User: What is the target, and where does the antibody sit on it?

Model: It is an antibiotic biosynthesis monooxygenase from Phnomibacter, possibly a single domain of it. The modelled site spans two helical stretches and nearby loops.

User: Here is the target: MQPLTRVVKLTLMPEHIEAFRQIFQEHKQHIAAFEGCLELNAYQDNQEPHVFFTISRWSHTQALDNYRYSEFFKLLWSRVKPMFAAKAVAHSMTVV

And the starting antibody Fv: VH: DVQLQESGPSLVKPSQTLSLTCSVTGDSIENDKWSWIRKFPGNRLEYMGYVGGDEDTNYNPSLKSRISITRDTSKNQYYLDLNSVTTEDTATYYCANSGLSYWGQGTLVTVSA VL: DIVLTQSPATLSVTPGNSVSLSCRASQSIIILLHWYQQKSHESPRLLIKFASELNSGIPSRFSGSGSGTDFTLSINSVETEDFGMYFCQQRYDVNFTFGGGTKLEIK

Structure prediction before any mutation:
């Protein structure tokens, strides 16, 4: 098994910035409690405050997929997707 | 398949430290976070806390300063230390992964003079 | 602490009949509730994740429903191997808590 890093760029409508922060703070521990989630943080761009990056580390691809296809993820995504000003962009990456 | 097995003493005297080991096979302990749970007489389950990497630990507030959960990645083991035990700490102790989807078989620890 | 109240405490059923077990949370936990089975001399077995998601290897006669504060575990056509204790567990707070359990026994 090979660990991976997942980066998701989220571009929010400016009026949703604080709501997104609150949703992430509410659910950070719920996501981090999934089997194989090793690290999870969200970052706000210093120059574009409506742009956020979530960076998570997973023990292997199946662990990430178990989260992404869970009923919990479906619920969470339904709350945040309406806040986006642009389509979310995601990359799954391996350490070199 | 992940397998967990608890080991340690079955009898501990009041005021001593209860120390248990969980041996994990089938996966590296670096690939998850690891929990201790206990079951009291009368079928009450209590989550005790977990250990992960980078000082990622969390303890049940009811156990506060009495509990320590640590890990040793070179041995693929993690540990429970519960200080100053009383007879109320008599329980079956289980180790489990973060999802509580893999459990050890459990070990009964009796606290008695 | 988030208190989970399970009812009934004991449920007697003839094999082949269907049953429902209740778990009520002291506050909304959204869908962050798991169900476990524990038979005598065995470790707990995860049945249902996140209120309704069947865990791998669990028979389809088990199902879960609910959100917020009221949750139900259903067993369609109870089999003899299903008798034992059933616990709900919340994952909303990092300090996980369990319900007091429902004993499922043969009538």
């Amino acid at each position: 098994m090979q660990p991976l890093t997942r980066v998701v760029k989220l571009t929010l409508m400016p009026e949703h910035i604080e709501a997104f922060r609150q949703i992430f703070q509410e659910h950070k521990q719920h996501i981090a409690a999934f089997e194989g989630c090793l690290e999870l943080n969200a970052y706000q761009d210093n120059q574009e405050p409506h742009v956020f990056f979530t960076i998570s580390r997973w023990s292997h691809t199946q662990a990430l997929d178990n989260y992404r296809y869970s009923e919990f993820f479906k619920l969470l995504w339904s709350r945040v997707k309406p806040m986006f000003a642009a389509k979310a962009v995601a990359h799954s990456m391996t350490v070199v | 398949d992940v397998q967990l097995q608890e080991s340690g003493p079955s009898l501990v005297k009041p005021s001593q430290t209860l120390s248990l080991t969980c041996s994990v096979t089938g996966d590296s302990i670096e690939n998850d976070k690891w929990s201790w749970i206990r079951k009291f007489p009368g079928n009450r389950l209590e989550y005790m806390g977990y250990v992960g990497g980078d000082e990622d630990t969390n303890y049940n507030p009811s156990l506060k300063s009495r509990i320590s959960i640590t890990r040793d990645t070179s041995k693929n083991q993690y540990y429970l230390d519960l200080n100053s035990v009383t007879t109320e700490d008599t329980a079956t102790y289980y180790c489990a992964n973060s999802g509580l989807s893999y459990w050890g078989q459990g070990t009964l620890v009796t606290v008695s003079a | 602490d988030i208190v989970l109240t399970q009812s009934p405490a004991t449920l007697s059923v003839t094999p082949g009949n269907s049953v429902s077990l209740s778990c009520r949370a002291s506050q909304s936990i959204i869908i962050l509730l798991h169900w476990y089975q524990q038979k005598s001399h065995e470790s707990p077995r995860l049945l249902i994740k996140f209120a309704s998601e069947l865990n791998s290897g669990i028979p389809s006669r088990f199902s879960g429903s609910g959100s917020g504060t009221d949750f139900t575990l259903s067993i369609n056509s109870v089999e003899t191997e299903d008798f034992g204790m059933y616990f709900c567990q919340q994952r909303y707070d990092v300090n996980f808590t369990f319900g007091g359990g429902t004993k499922l026994e043969i009538k």

How should I read each trial?

Model: All structures and binding outcomes here are computed, not measured. Each replacement is compared with the parent sequence, meaning the best design so far. Numbering is sequential along each chain, not by an antibody scheme.

User: Does light-chain Y92D bind better or worse than the starting design?

Model: Far worse, by prediction. In CDR-L3, the tyrosine lies against target H30, while its backbone hydrogen-bonds to Q29 and H30. With aspartate, no reliable complex emerges. Losing the ring and adding negative charge near target E26 may both hurt.

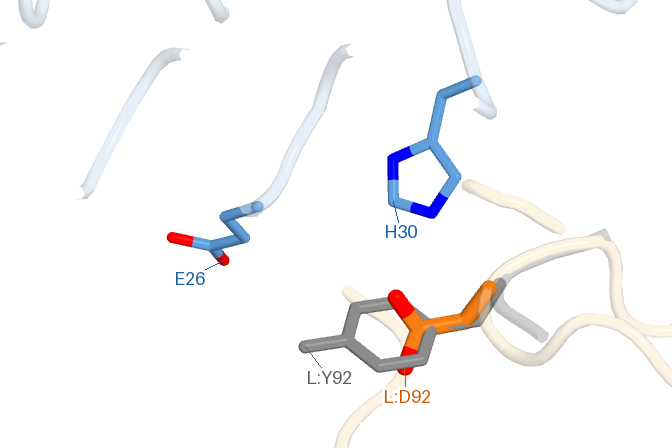
Light-chain Y92D by target E26 and H30, with the old side chain gray, the new orange and target residues blue. Here and below, any dashes link polar atoms that lie close in one sampled model; the discussion ignores those that don't recur across predictions.

User: If the parent sequence acquires heavy-chain N97L, which way does binding move?

Model: Upward, in the prediction, so it is carried forward. This CDR-H3 position trades a hydrogen bond to target E35 for packing against it. Heavy-chain G99 gains a backbone bond to E35, and heavy-chain D32 leaves that like charge to bond with target G36's backbone. Leucine may help the loops settle around the glutamate.

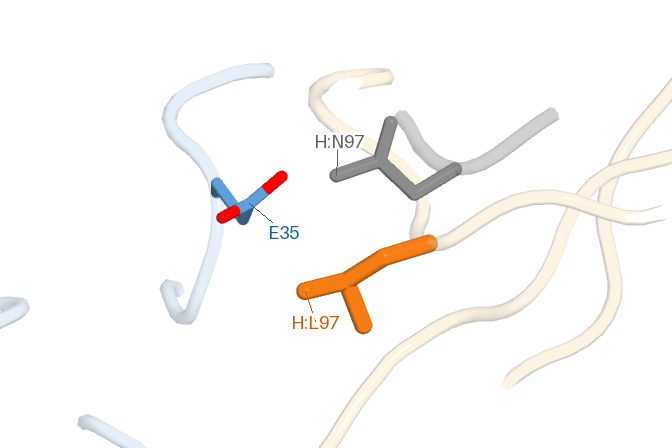
Heavy-chain N97L by target E35.

User: Is the binder improved by light-chain V94H?

Model: It appears not; predicted binding worsens. The CDR-L3 valine only grazes target Q29, whereas histidine packs against it and forms a hydrogen bond. These added contacts don't explain the decline.

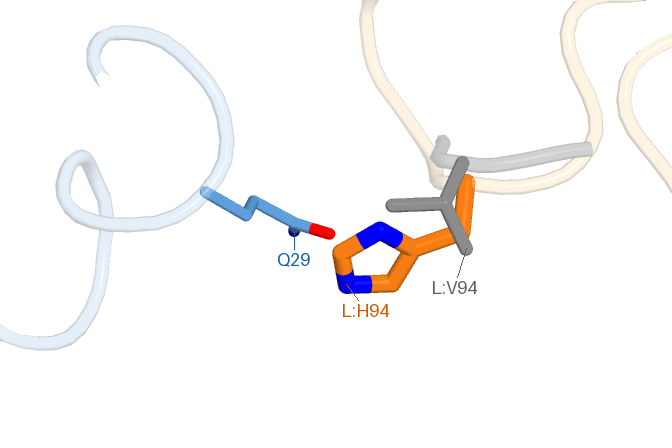
Light-chain V94H by target Q29.

User: Good or bad for binding: heavy-chain N31Q?

Model: Neither, as modelled. The CDR-H1 asparagine just brushes target M1, P3, L38 and S59. Glutamine rests on S59 and bonds to it through its own backbone, but light-chain F96 loses contact with target A33, perhaps offsetting the gains.

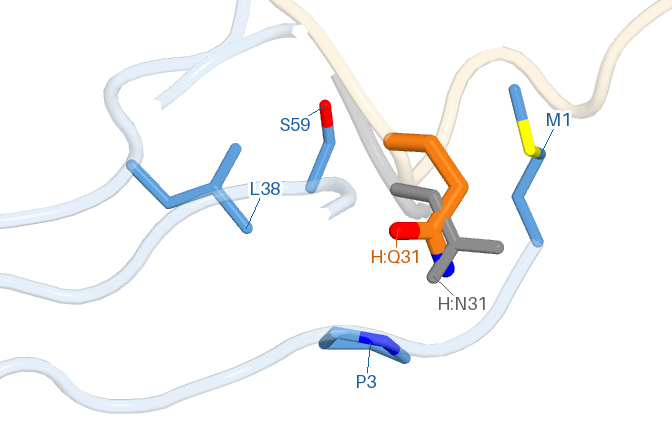
Heavy-chain N31Q by target M1, P3, L38 and S59.

User: Would heavy-chain N31Y bind better or worse?

Model: Better, by prediction, and it joins the parent sequence. Where asparagine hardly reached, the broad ring packs against target P3 and S59, plausibly covering more surface. Light-chain contacts shift too, with F50 reaching target S70.

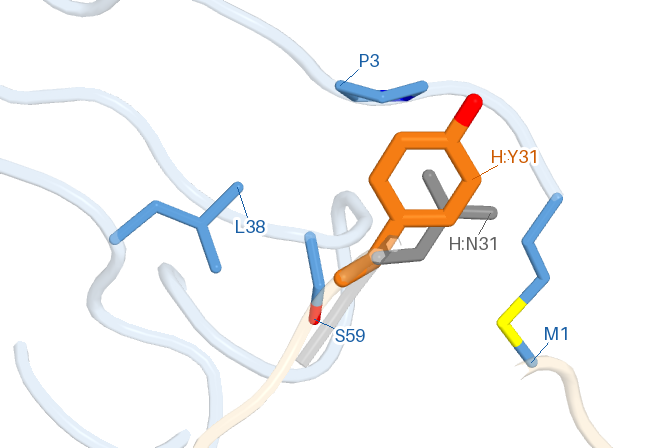
Heavy-chain N31Y by target M1, P3, L38 and S59.

User: Which way does binding go with light-chain E53L?

Model: Sharply downward, in the prediction. The CDR-L2 glutamate hydrogen-bonds to the backbone of target E71. Leucine's side chain cannot do that, and the model finds no dependable pose, suggesting that this bond is an anchor.

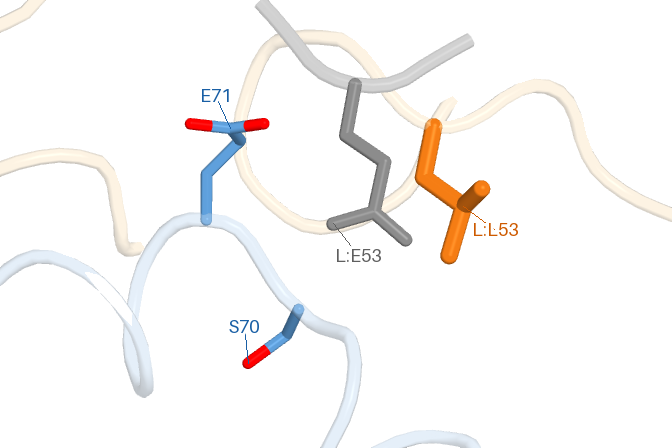
Light-chain E53L by target S70 and E71.

User: Does heavy-chain S101D improve the binder?

Model: It appears not; predicted binding is far worse. This CDR-H3 serine bonds to target E35 through both backbone and hydroxyl. Aspartate yields no convincing complex, probably because it puts a negative charge where E35 had a hydrogen-bond donor.

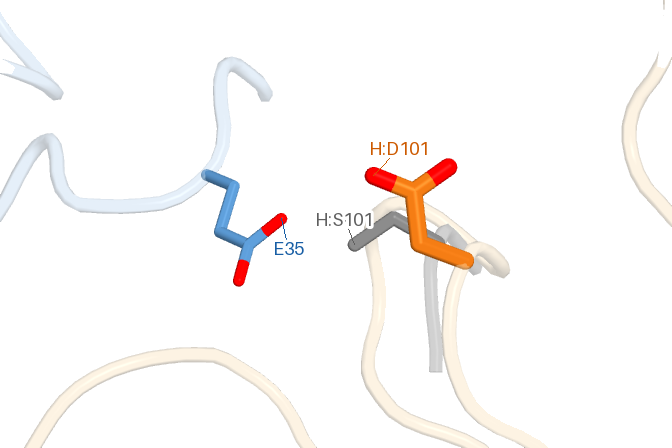
Heavy-chain S101D by target E35.

User: Is heavy-chain G99L good or bad?

Model: Bad, as modelled. The glycine's backbone bonds to target E35, while leucine only skims A33, F34 and E35. Neighboring heavy-chain L100 also loses its backbone bond to E35. CDR-H3 may need glycine's small size or flexibility to wrap this residue.

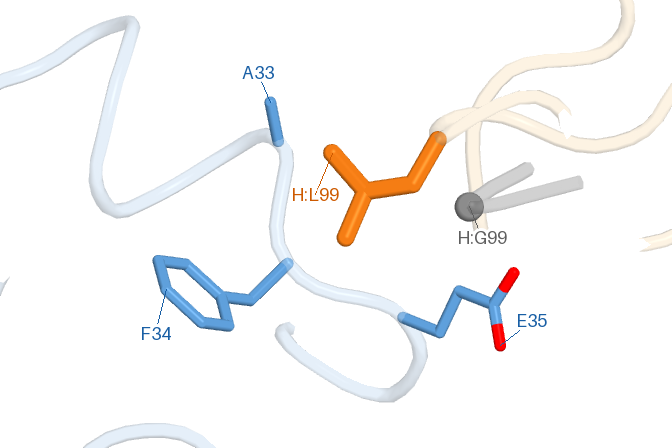
Heavy-chain G99L by target A33, F34 and E35.

User: Next door, is heavy-chain S98I better or worse?

Model: Better; predicted binding improves, and the parent sequence keeps it. Serine scarcely meets target E35, but isoleucine packs against both A33 and E35. Its branched hydrocarbon likely suits the alanine's methyl group and the glutamate's nonpolar stem.

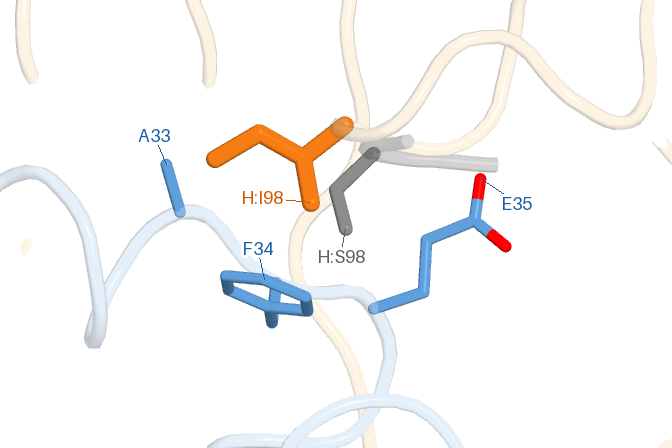
Heavy-chain S98I by target A33, F34 and E35.

User: Where does heavy-chain Y31K take binding?

Model: Probably nowhere; the prediction stays flat, and tyrosine remains. The ring, now lying on target P3 and L38, gives way to a lysine against S59. An aromatic residue thus seems optional, though the contacts don't explain why lysine matches tyrosine when glutamine brought no gain.

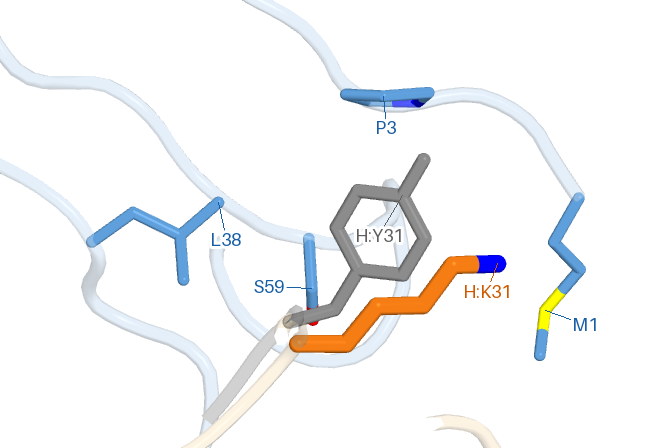
Heavy-chain Y31K by target M1, P3, L38 and S59.

User: Is light-chain E53R an improvement?

Model: It appears not; modelled binding falls. Arginine still packs against target E71 and adds a salt bridge to it, but gives up the bond to its backbone and approaches the positive target K74. Pairing opposite charges apparently doesn't cover those costs.

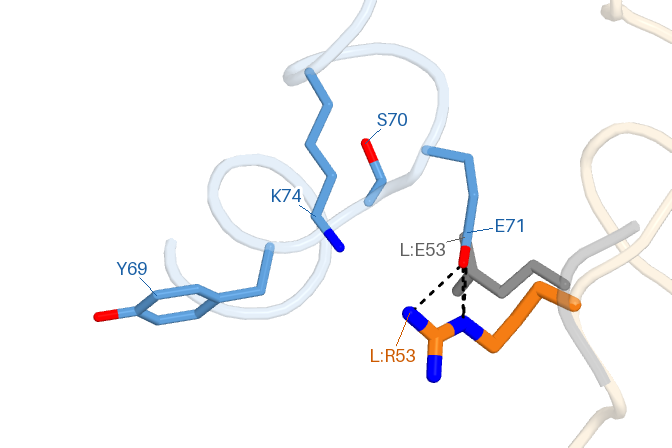
Light-chain E53R by target Y69, S70, E71 and K74.

User: Good or bad: heavy-chain L97P?

Model: Neither, by prediction, so leucine stays. Proline packs against target E35 as leucine does, suggesting that either nonpolar side chain serves. Heavy-chain D32 again comes near E35's like charge, without an evident net penalty.

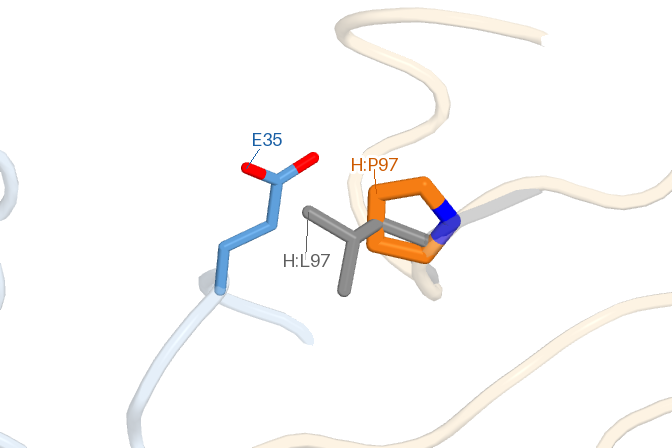
Heavy-chain L97P by target E35.

User: Does light-chain Y92I bind better or worse?

Model: Worse; predicted binding drops. Isoleucine keeps the backbone bonds to target Q29 and H30 and still packs against H30. It lacks the hydrogen bond that tyrosine now makes to target E26, so the hydroxyl, and perhaps the ring carrying it, seems to matter.

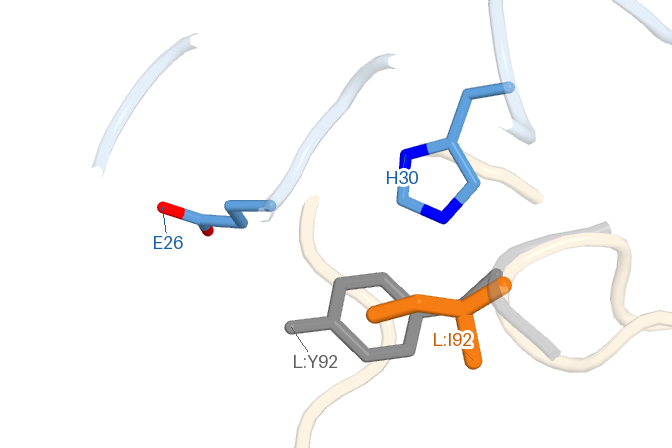
Light-chain Y92I by target E26 and H30.

User: With light-chain E53K, which direction does binding move?

Model: Downward, most likely, according to the model. Lysine holds no lasting target contact, and light-chain F50 slips off target S70. Leucine, arginine and lysine all fall short, consistent with a need for glutamate's bond to the target E71 backbone.

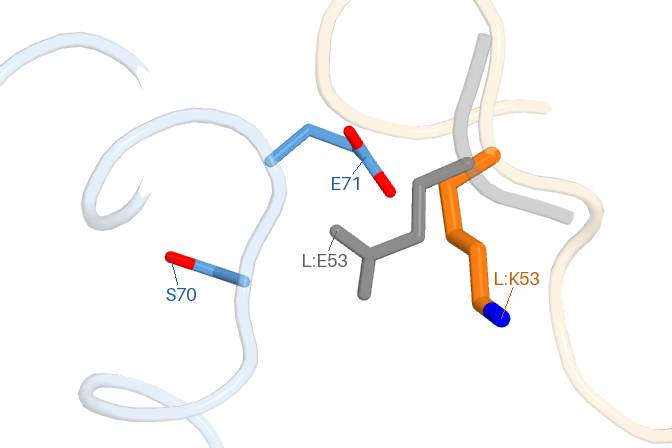
Light-chain E53K by target S70 and E71.

User: Is the binder helped by heavy-chain D27G?

Model: It appears not; predicted binding is about the same, and aspartate stays. In CDR-H1 it only grazes target M1, and glycine makes no stable contact. There seems to be little to lose at this edge.

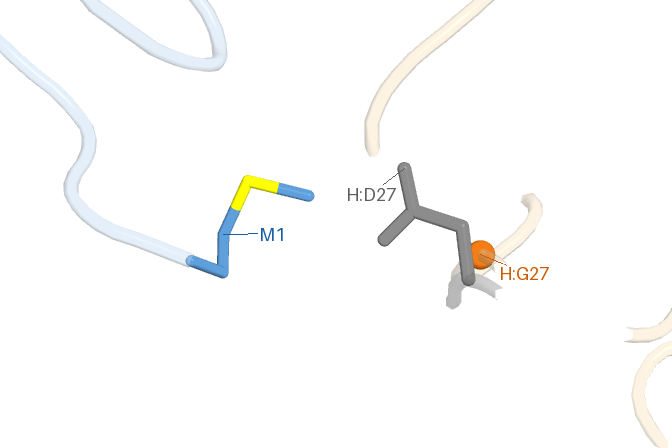
Heavy-chain D27G by target M1.

User: Good or bad for binding: heavy-chain D32N?

Model: Neither, as computed, so it isn't adopted. Both residues rest against target E35 and hydrogen-bond to the backbone of G36. Shape and hydrogen bonding appear to count for more than charge at this CDR-H1 position.

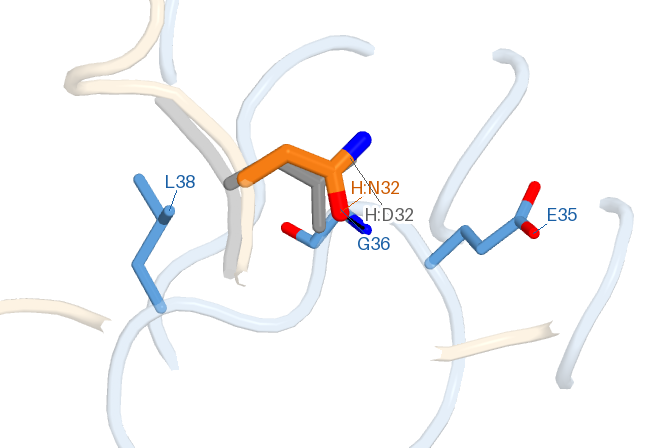
Heavy-chain D32N by target E35, G36 and L38.

User: Does heavy-chain S101A bind better or worse?

Model: Worse, by prediction. Alanine loses both of serine's bonds to target E35 and hardly touches it, and a new bond from heavy-chain K33 to target C37's backbone doesn't compensate. Together with the aspartate result, this suggests that the hydroxyl matters and added negative charge hurts further.

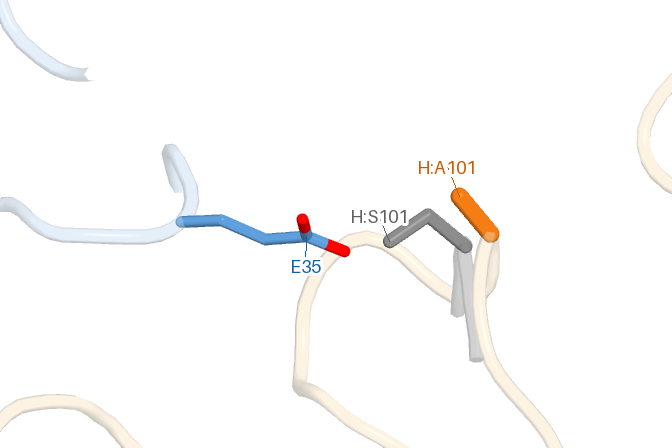
Heavy-chain S101A by target E35.

User: Which design comes out best overall?

Model: The one carrying heavy-chain N31Y/N97L/S98I. It is predicted to bind far better than the start, with a confidently modelled interface.

Its sequence is: VH: DVQLQESGPSLVKPSQTLSLTCSVTGDSIEYDKWSWIRKFPGNRLEYMGYVGGDEDTNYNPSLKSRISITRDTSKNQYYLDLNSVTTEDTATYYCALIGLSYWGQGTLVTVSA VL: DIVLTQSPATLSVTPGNSVSLSCRASQSIIILLHWYQQKSHESPRLLIKFASELNSGIPSRFSGSGSGTDFTLSINSVETEDFGMYFCQQRYDVNFTFGGGTKLEIK

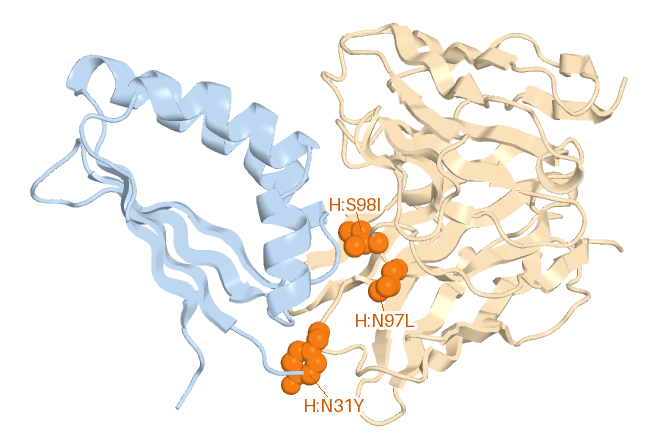
The whole final complex, with the target pale blue, the binder pale orange and side chains that differ from the start as orange spheres.

User: So what does this target want from a binder?

Model: The predictions favor a CDR-H3 that cradles target E35. That means nonpolar packing from leucine or proline at heavy-chain 97 and isoleucine at 98, backbone bonds from heavy-chain G99, L100 and S101, and the S101 hydroxyl. Aspartate or asparagine suits heavy-chain 32, tyrosine or lysine suits 31, and 27 appears tolerant.

They also favor light-chain Y92 against target E26, Q29 and H30, and light-chain E53 bonded to target E71's backbone. Light-chain I30, I31, L32 and F50 supply hydrophobic packing around target F34, F72 and L75, though no trial varies them.

The changes to avoid, on these predictions, are bulk at heavy-chain 99, aspartate or alanine at heavy-chain 101, aspartate or isoleucine at light-chain 92, histidine at light-chain 94, and hydrophobic or positive replacements at light-chain 53.